Side-chain substitutions in a minibinder against a bacterial acetyltransferase

The target is a bacterial acetyltransferase, with the sequence: MKLLTKNEKITIDRFENMETAEREIGIDRIVDFLHTHLEEYGDDRKAIWRSIEYAFSNEAGKGGFVLIARHGERILGASVVNDTGMKEYIPEHILVYIAVDREARGIGIGKKLIKQIKRTCNGDIALHVEENNPARFLYKKMGFKTKYAEMRFAQD

The starting minibinder, the first parent sequence, is: MTKEELIEKAKKFYEDDMPSSQVLAALDAFDDMTLEEILELLQELLKLMIEKGEPEEMIEGAKKLIAEIEEMIANQ

In silico complex, binder last:
């Protein structure tokens, strides 16, 4: 059922470890949600899983968290944030993935997720967004600004 | 037509006709945007629709939304 309103009971849960996320949501469910709802702007399931594994790492300089927006058992949105282990010259956090279920229309879940990310992170947050990705308008309105062009060399 | 009515109309159009989570994320910002910012977003969405080869009916609908907000801006 997809007729949600702004007054529906939506919770945003934060997960920082694999065991809790698996028990309460299911890692495969989170990966499947992100893979489905990132569409052409996403990565394969293995890459998504690696970002979650990194977020839940206890190694020094690694870490992060996963946010799940839900109504009861229904996942409406998800986000993965990775810690960089750096500061000042490279932001402390990277917003790696954020996706909202298209069936959760018009109720501000993407905005709620970004607000929670900003509240949770200690320090600067970076993200990468394709120029043709309309989500960039939300990021701009939420205070993100372009600073550098990203260039990549692909290893064979 | 009020700004709020335009926003609702645009959300309904894009929810029905271009259903991607990234478009829906962009629509989350509408309530905080000026009319000029909304126009910019709708123009960028139109460019994407054309590049992806969306049906002409959909492209014309998007152009009509853009024309409506242009009229609202001119009447400020």
């Amino acid at each position: 059922m997809k007729l949600l309103t702004k007054n529906e009971k939506i919770t945003i849960d934060r997960f920082e470890n694999m065991e809790t996320a698996e028990r309460e949501i299911g890692i495969d469910r989170i990966v499947d949600f992100l893979h489905t709802h990132l569409e052409e702007y996403g990565d394969d399931r293995k890459a998504i899983w690696r970002s979650i594994e990194y977020a839940f790492s206890n190694e020094a300089g690694k870490g992060g968290f996963v946010l799940i927006a839900r109504h009861g058992e229904r996942i409406l949105g998800a986000s993965v944030v990775n810690d960089t282990g750096m500061k000042e010259y490279i932001p402390e956090h990277i917003l790696v993935y954020i996706a909202v279920d298209r069936e959760a229309r018009g109720i501000g879940i993407g905005k709620k997720l970004i607000k929670q990310i900003k509240r949770t992170c200690n320090g600067d947050i970076a993200l990468h967004v394709e120029e043709n990705n309309p989500a960039r308008f939300l990021y701009k309105k939420m205070g993100f600004k372009t600073k550098y062009a990203e260039m990549r060399f692909a290893q064979d | 037509m009020t700004k709020e009515e335009l926003i609702e109309k645009a959300k309904k159009f894009y929810e029905d006709d271009m259903p991607s989570s990234q478009v829906l994320a962009a629509l989350d910002a509408f309530d905080d945007m000026t009319l000029e910012e909304i126009l910019e977003l709708l123009q960028e969405l139109l460019k994407l629709m054309i590049e992806k080869g969306e049906p002409e009916e959909m492209i014309e609908g998007a152009k009509k939304l853009i024309a409506e907000i242009e009229e609202m801006i001119a009447n400020q």

Every structure described here, and every gain or loss in binding, is a computational estimate rather than a measurement.

The first variant, S20M, replaces a binder loop serine that only grazes target E39. Predicted affinity falls sharply. No reliable bound arrangement emerges, and so slight an original contact does not explain the loss.

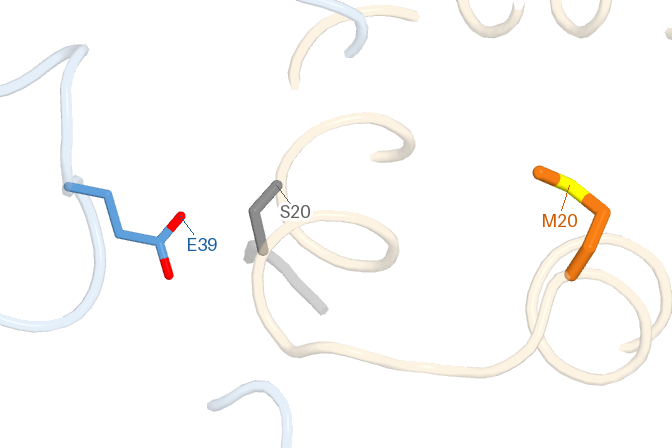
S20M is overlaid on the parent pose near target E39, with the old side chain gray, the new one orange and target residues blue. In every panel, a dashed line is a polar contact in that particular model; a bond that most other predictions lack is treated as absent in the text.

In E15D+D32H, the original glutamate lies against target R105 and hydrogen-bonds to it and G106, while the aspartate forms a salt bridge with target K111 and a backbone hydrogen bond to K141. The pair comes out far behind in the prediction. Its placement is uncertain; either shorter reach at 15 or lost charge at 32 could be responsible.

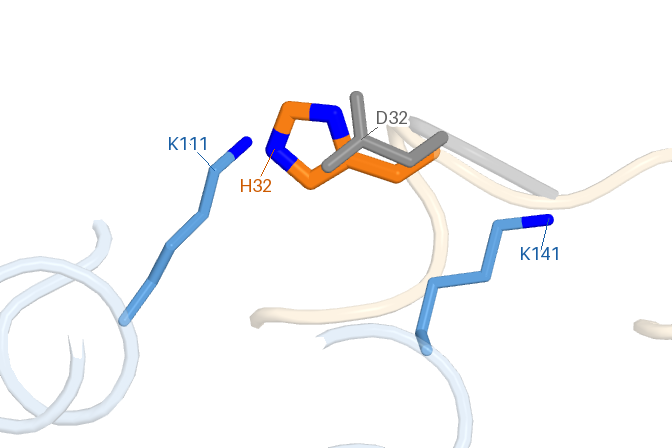
D32H is overlaid on the parent pose beside target K111 and K141.

S21M alters a serine in the binder's second helix that touches target H37 and hydrogen-bonds to its backbone. The modelled interface deteriorates greatly. No dependable contacts remain, perhaps because methionine needs more room and lacks the hydroxyl.

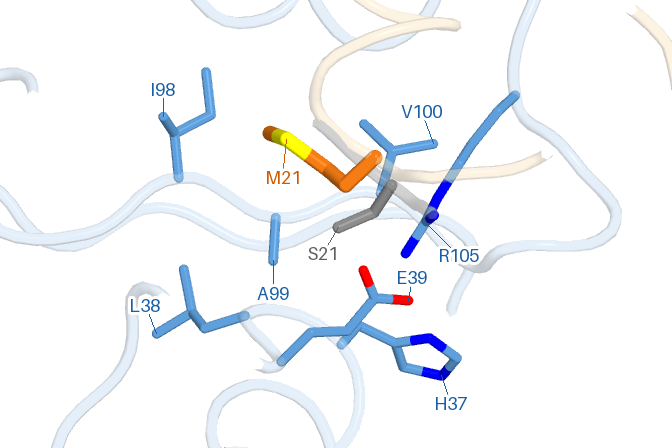
S21M is shown among target H37, L38, A99 and V100.

D31Y replaces an aspartate on the same helix that has no steady partner on the target. There is a steep fall in predicted affinity. The complex is poorly defined, and the contacts offer no explanation.

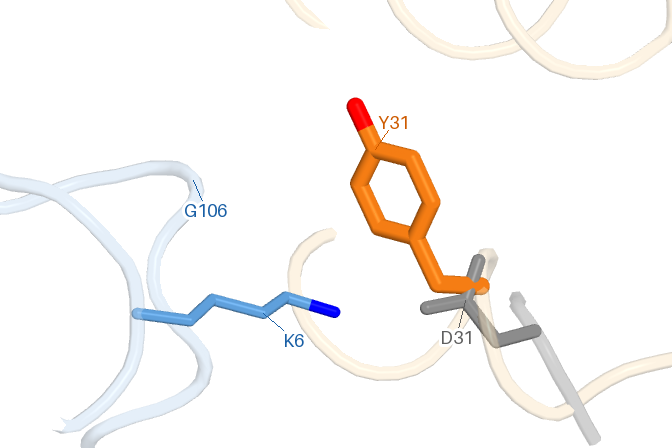
D31Y is shown with target K6 and G106.

E15Q+D32Q puts neutral amides in place of the acids that meet target R105 and K111, respectively. This variant comes out behind in the prediction, without a trustworthy binding geometry. Weaker attraction to these basic residues is a plausible cause.

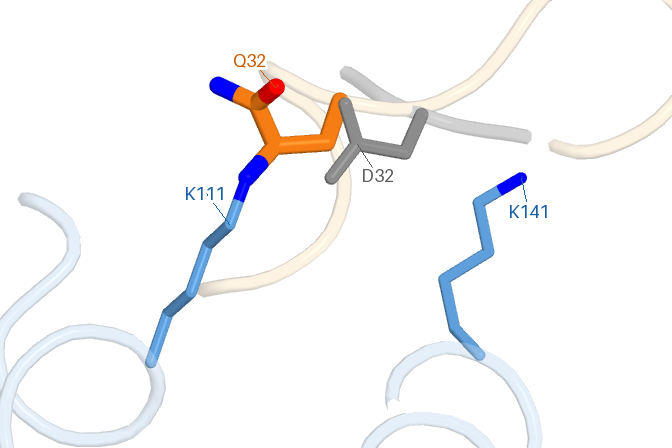
D32Q is shown beside target K111 and K141.

E15Q+D28E combines the same substitution beside target R105 with a longer acid at binder position 28, where aspartate touches target G108 and L138 and hydrogen-bonds to the backbone of G110 and K111. Predicted affinity rises, and this becomes the parent sequence. Binder Q15 still rests against target R105, though without its hydrogen bonds in this model, while E28 bonds to the target backbone at I109, G110 and K111. Backbone NH groups at the start of a helix suit a carboxylate, and glutamate may reach them better, but neither substitution is tested alone.

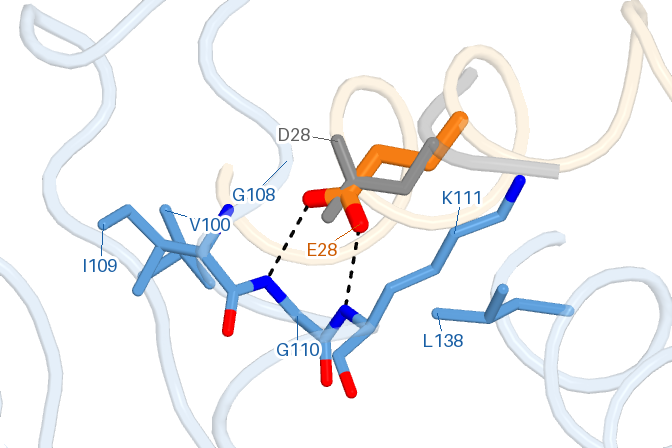
D28E is shown with target G108, I109, G110 and K111.

Q15E+S20Y restores the acid next to target R105 and enlarges the loop serine, now in marginal contact with target R102. The prediction puts it far behind the parent sequence, with no settled placement. Since E15 is compatible with the starting complex, bulk at 20 is the likelier cause, as S20M also suggests.

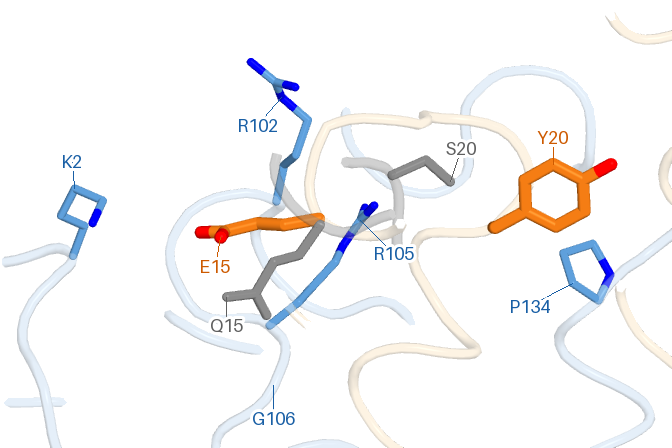
Q15E+S20Y is shown with target R102, R105 and G106.

D32E+M33I changes the aspartate paired with target K111 and the adjoining loop methionine, which lies against target F137 and K141. Predicted affinity falls a long way. New contacts cannot be assigned reliably; the longer acid may misalign the salt bridge, or branched isoleucine may fit poorly.

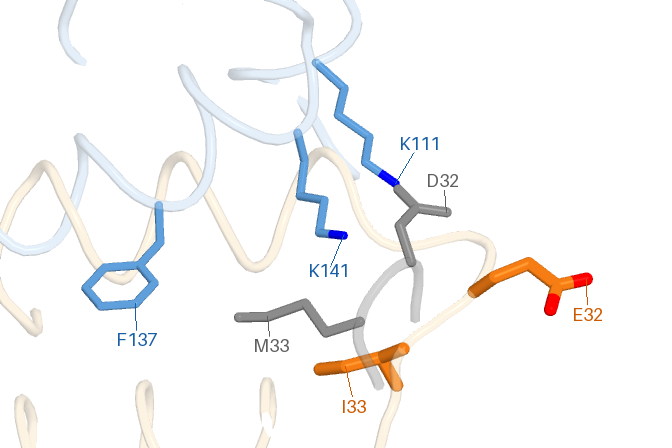
D32E+M33I is overlaid on the parent pose near target K111, F137 and K141.

D32R+E51A reverses the charge facing target K111 and trims a third-helix glutamate that just brushes target N132. The modelled interface deteriorates severely, leaving the binder's position unresolved. Repulsion between arginine and target K111 and K141 is a reasonable inference, although E51A may contribute.

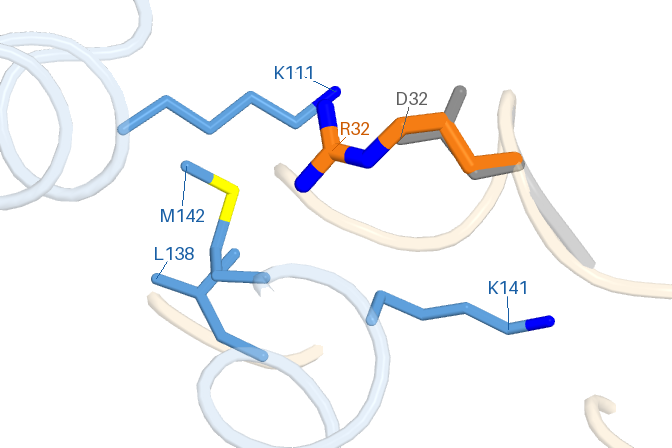
D32R is overlaid on the parent pose near target K111, L138 and K141.

E44L replaces a third-helix glutamate that forms a salt bridge with target R136 and touches F137. Predicted affinity rises substantially, and the substitution joins the parent sequence. Leucine settles against target N132 and P134, while binder E40 takes up the salt bridge to R136 in this model. Covering the nonpolar proline ring probably counts for more than the original ion pair.

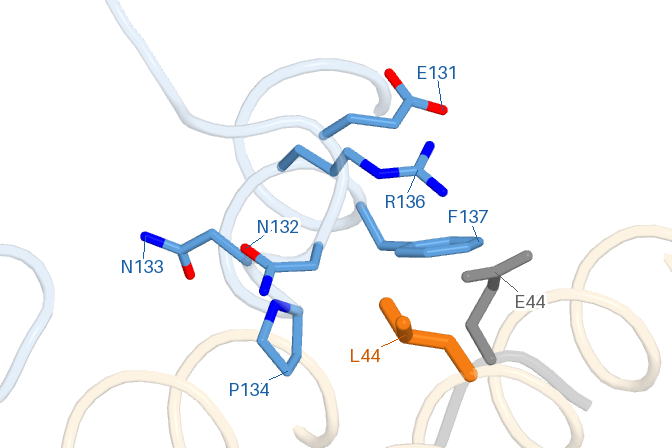
E44L is shown with target N132, P134, R136 and F137.

In E28L+A29Q, the outgoing glutamate hydrogen-bonds to the target backbone from I109 to K111, and the alanine sits against target L138 and K141. The variant comes out far behind in the prediction and yields no credible complex. Leucine's side chain cannot make those hydrogen bonds, and glutamine may crowd the alanine's site.

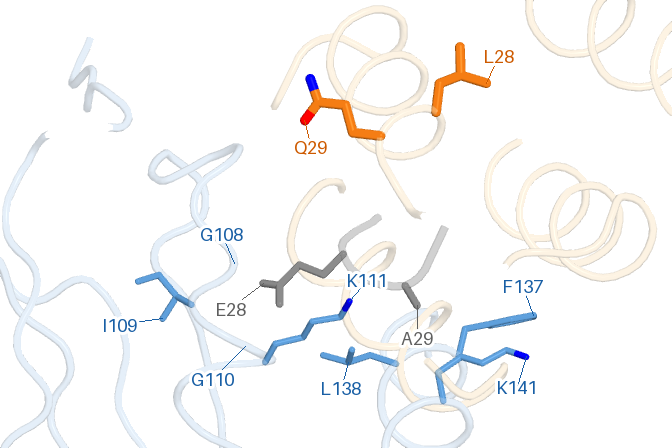
E28L+A29Q is overlaid on the parent pose near target I109, G110, K111, L138 and K141.

Q22T+A29F changes that same alanine along with a glutamine that hydrogen-bonds to the backbone of target H37 and L38 and touches Y41, N133 and P134. A large fall in predicted affinity follows, and the binding mode is uncertain. Threonine may be too short for the glutamine's partners, or phenylalanine too large beside target L138.

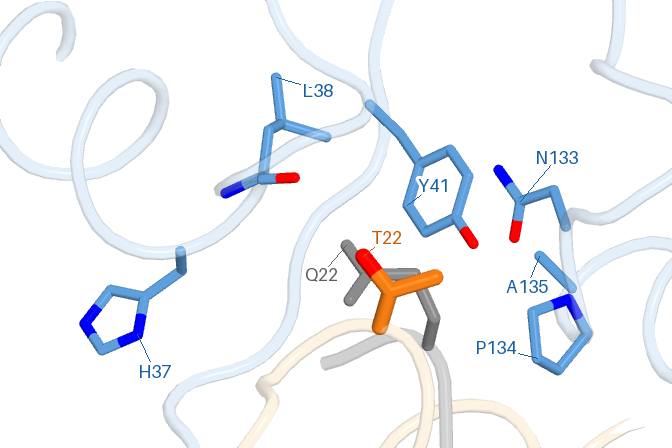
Q22T is shown among target H37, L38, Y41, N133 and P134.

A25L enlarges a second-helix alanine in contact with target A135 and L138. The modelled interface improves, making this the parent sequence. Leucine keeps both contacts and reaches target V100, apparently filling spare hydrophobic space. Nearby, binder Q22 shifts its hydrogen bonds from target H37 and L38 to N133 and the backbone of I98.

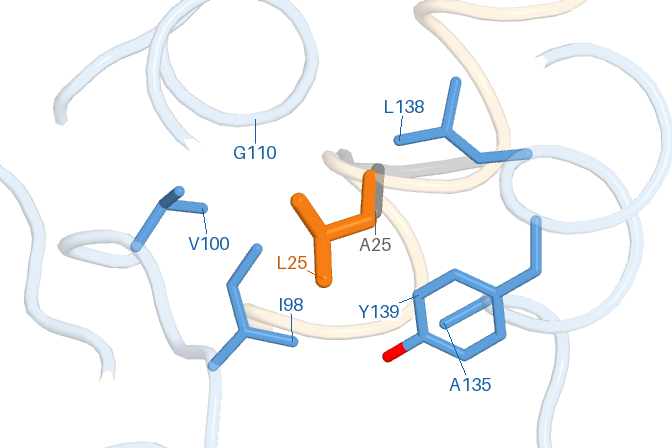
A25L is shown with target V100, A135 and L138.

S21I+L44W replaces the serine that now touches target H37, A99 and V100, hydrogen-bonding to the V100 backbone, and the leucine against target N132 and P134. Predicted affinity falls steeply. Isoleucine meets target H37, E39 and R102, tryptophan adds R136 and F137, and binder Q22 loses its hydrogen bonds. Disruption of the polar network around binder positions 21 and 22 may outweigh the added surface, though the two effects cannot be separated.

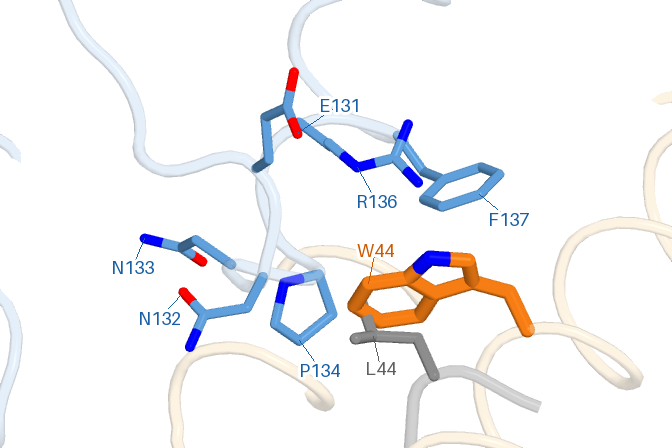
L44W is shown with target N132, P134, R136 and F137.

L24Y puts an aromatic ring where leucine rests against target V100, R102 and R105. It comes out behind in the prediction. Tyrosine keeps these partners and adds target D101, but binder S21 no longer nestles against V100, suggesting that the ring nudges its neighbours out of place.

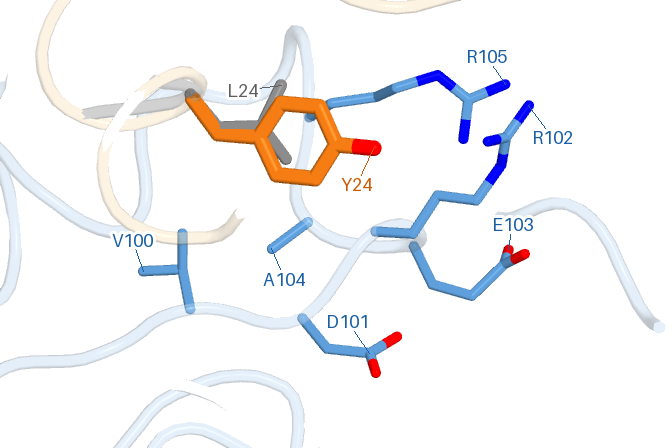
L24Y is shown beside target V100, D101, R102 and R105.

L25Y exchanges the leucine lying between target V100, A135 and L138. The modelled interface deteriorates greatly. Tyrosine hydrogen-bonds to the target backbone from I98 to V100, while binder S21 trades its hydrogen bond to V100 for one to H37 and loses contact with A99. The site seems underfilled by alanine, matched by leucine and overfilled by tyrosine.

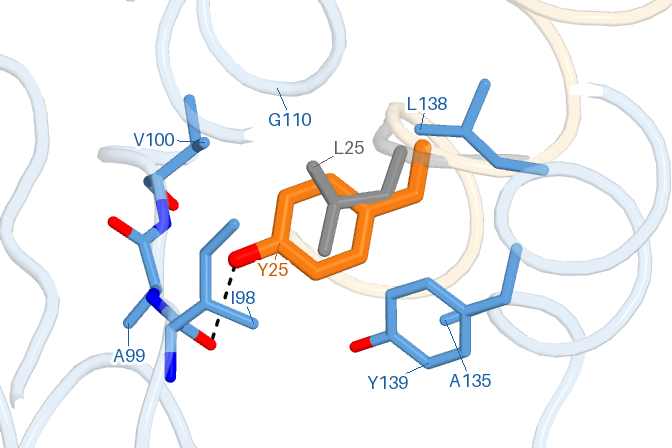
L25Y is shown among target I98, A99, V100, A135 and L138.

E37V replaces a third-helix glutamate that forms salt bridges with target K140 and K141. Predicted affinity falls. Valine touches only target F137, and binder D32 and M33 each lose an interaction with K141. A small nonpolar contact probably cannot make up for charge pairing with the lysines.

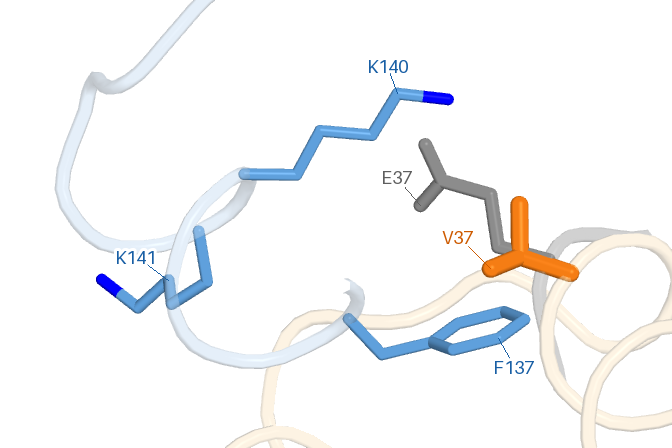
E37V is shown with target F137, K140 and K141.

The best design of the series carries E15Q+A25L+D28E+E44L and comes out far ahead of the start in the prediction, with a confidently modelled interface. Its sequence is: MTKEELIEKAKKFYQDDMPSSQVLLALEAFDDMTLEEILELLQLLLKLMIEKGEPEEMIEGAKKLIAEIEEMIANQ

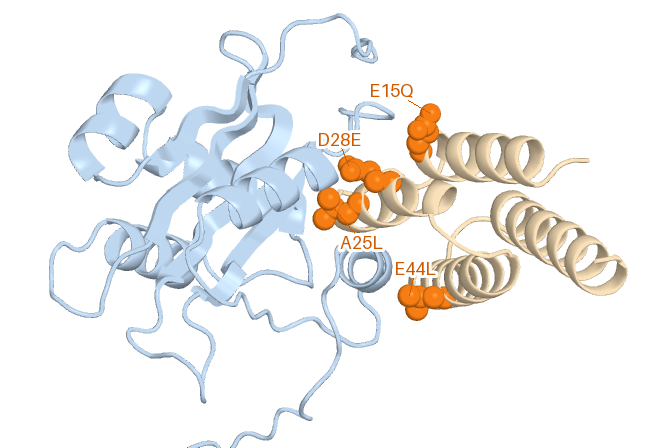
The whole final complex shows the target in pale blue and the binder in pale orange, with side chains that differ from the start as orange spheres.

The predictions favor an interface carried by the binder's second helix and supported by its third. Polar side chains serve where the target offers backbone groups: a small serine at 21 for target V100, glutamine at 22 for I98, and glutamate at 28 for I109 to K111. Medium-sized nonpolar side chains suit the hydrophobic surfaces, with binder leucines at 24 against target V100, at 25 between V100, A135 and L138, and at 44 against P134. Binder acids at 16, 32 and 37 complement target R105, K111, K140 and K141.

The predictions also favor keeping binder positions 20 and 21 small, retaining the charge at 37, and avoiding tyrosine at 24, 25 and 31. Alanine at 29 and aspartate at 32 appear worth preserving, although that evidence comes only from paired substitutions. Extra bulk is expected to help where it fills available space, and to hurt where it displaces well-seated neighbours.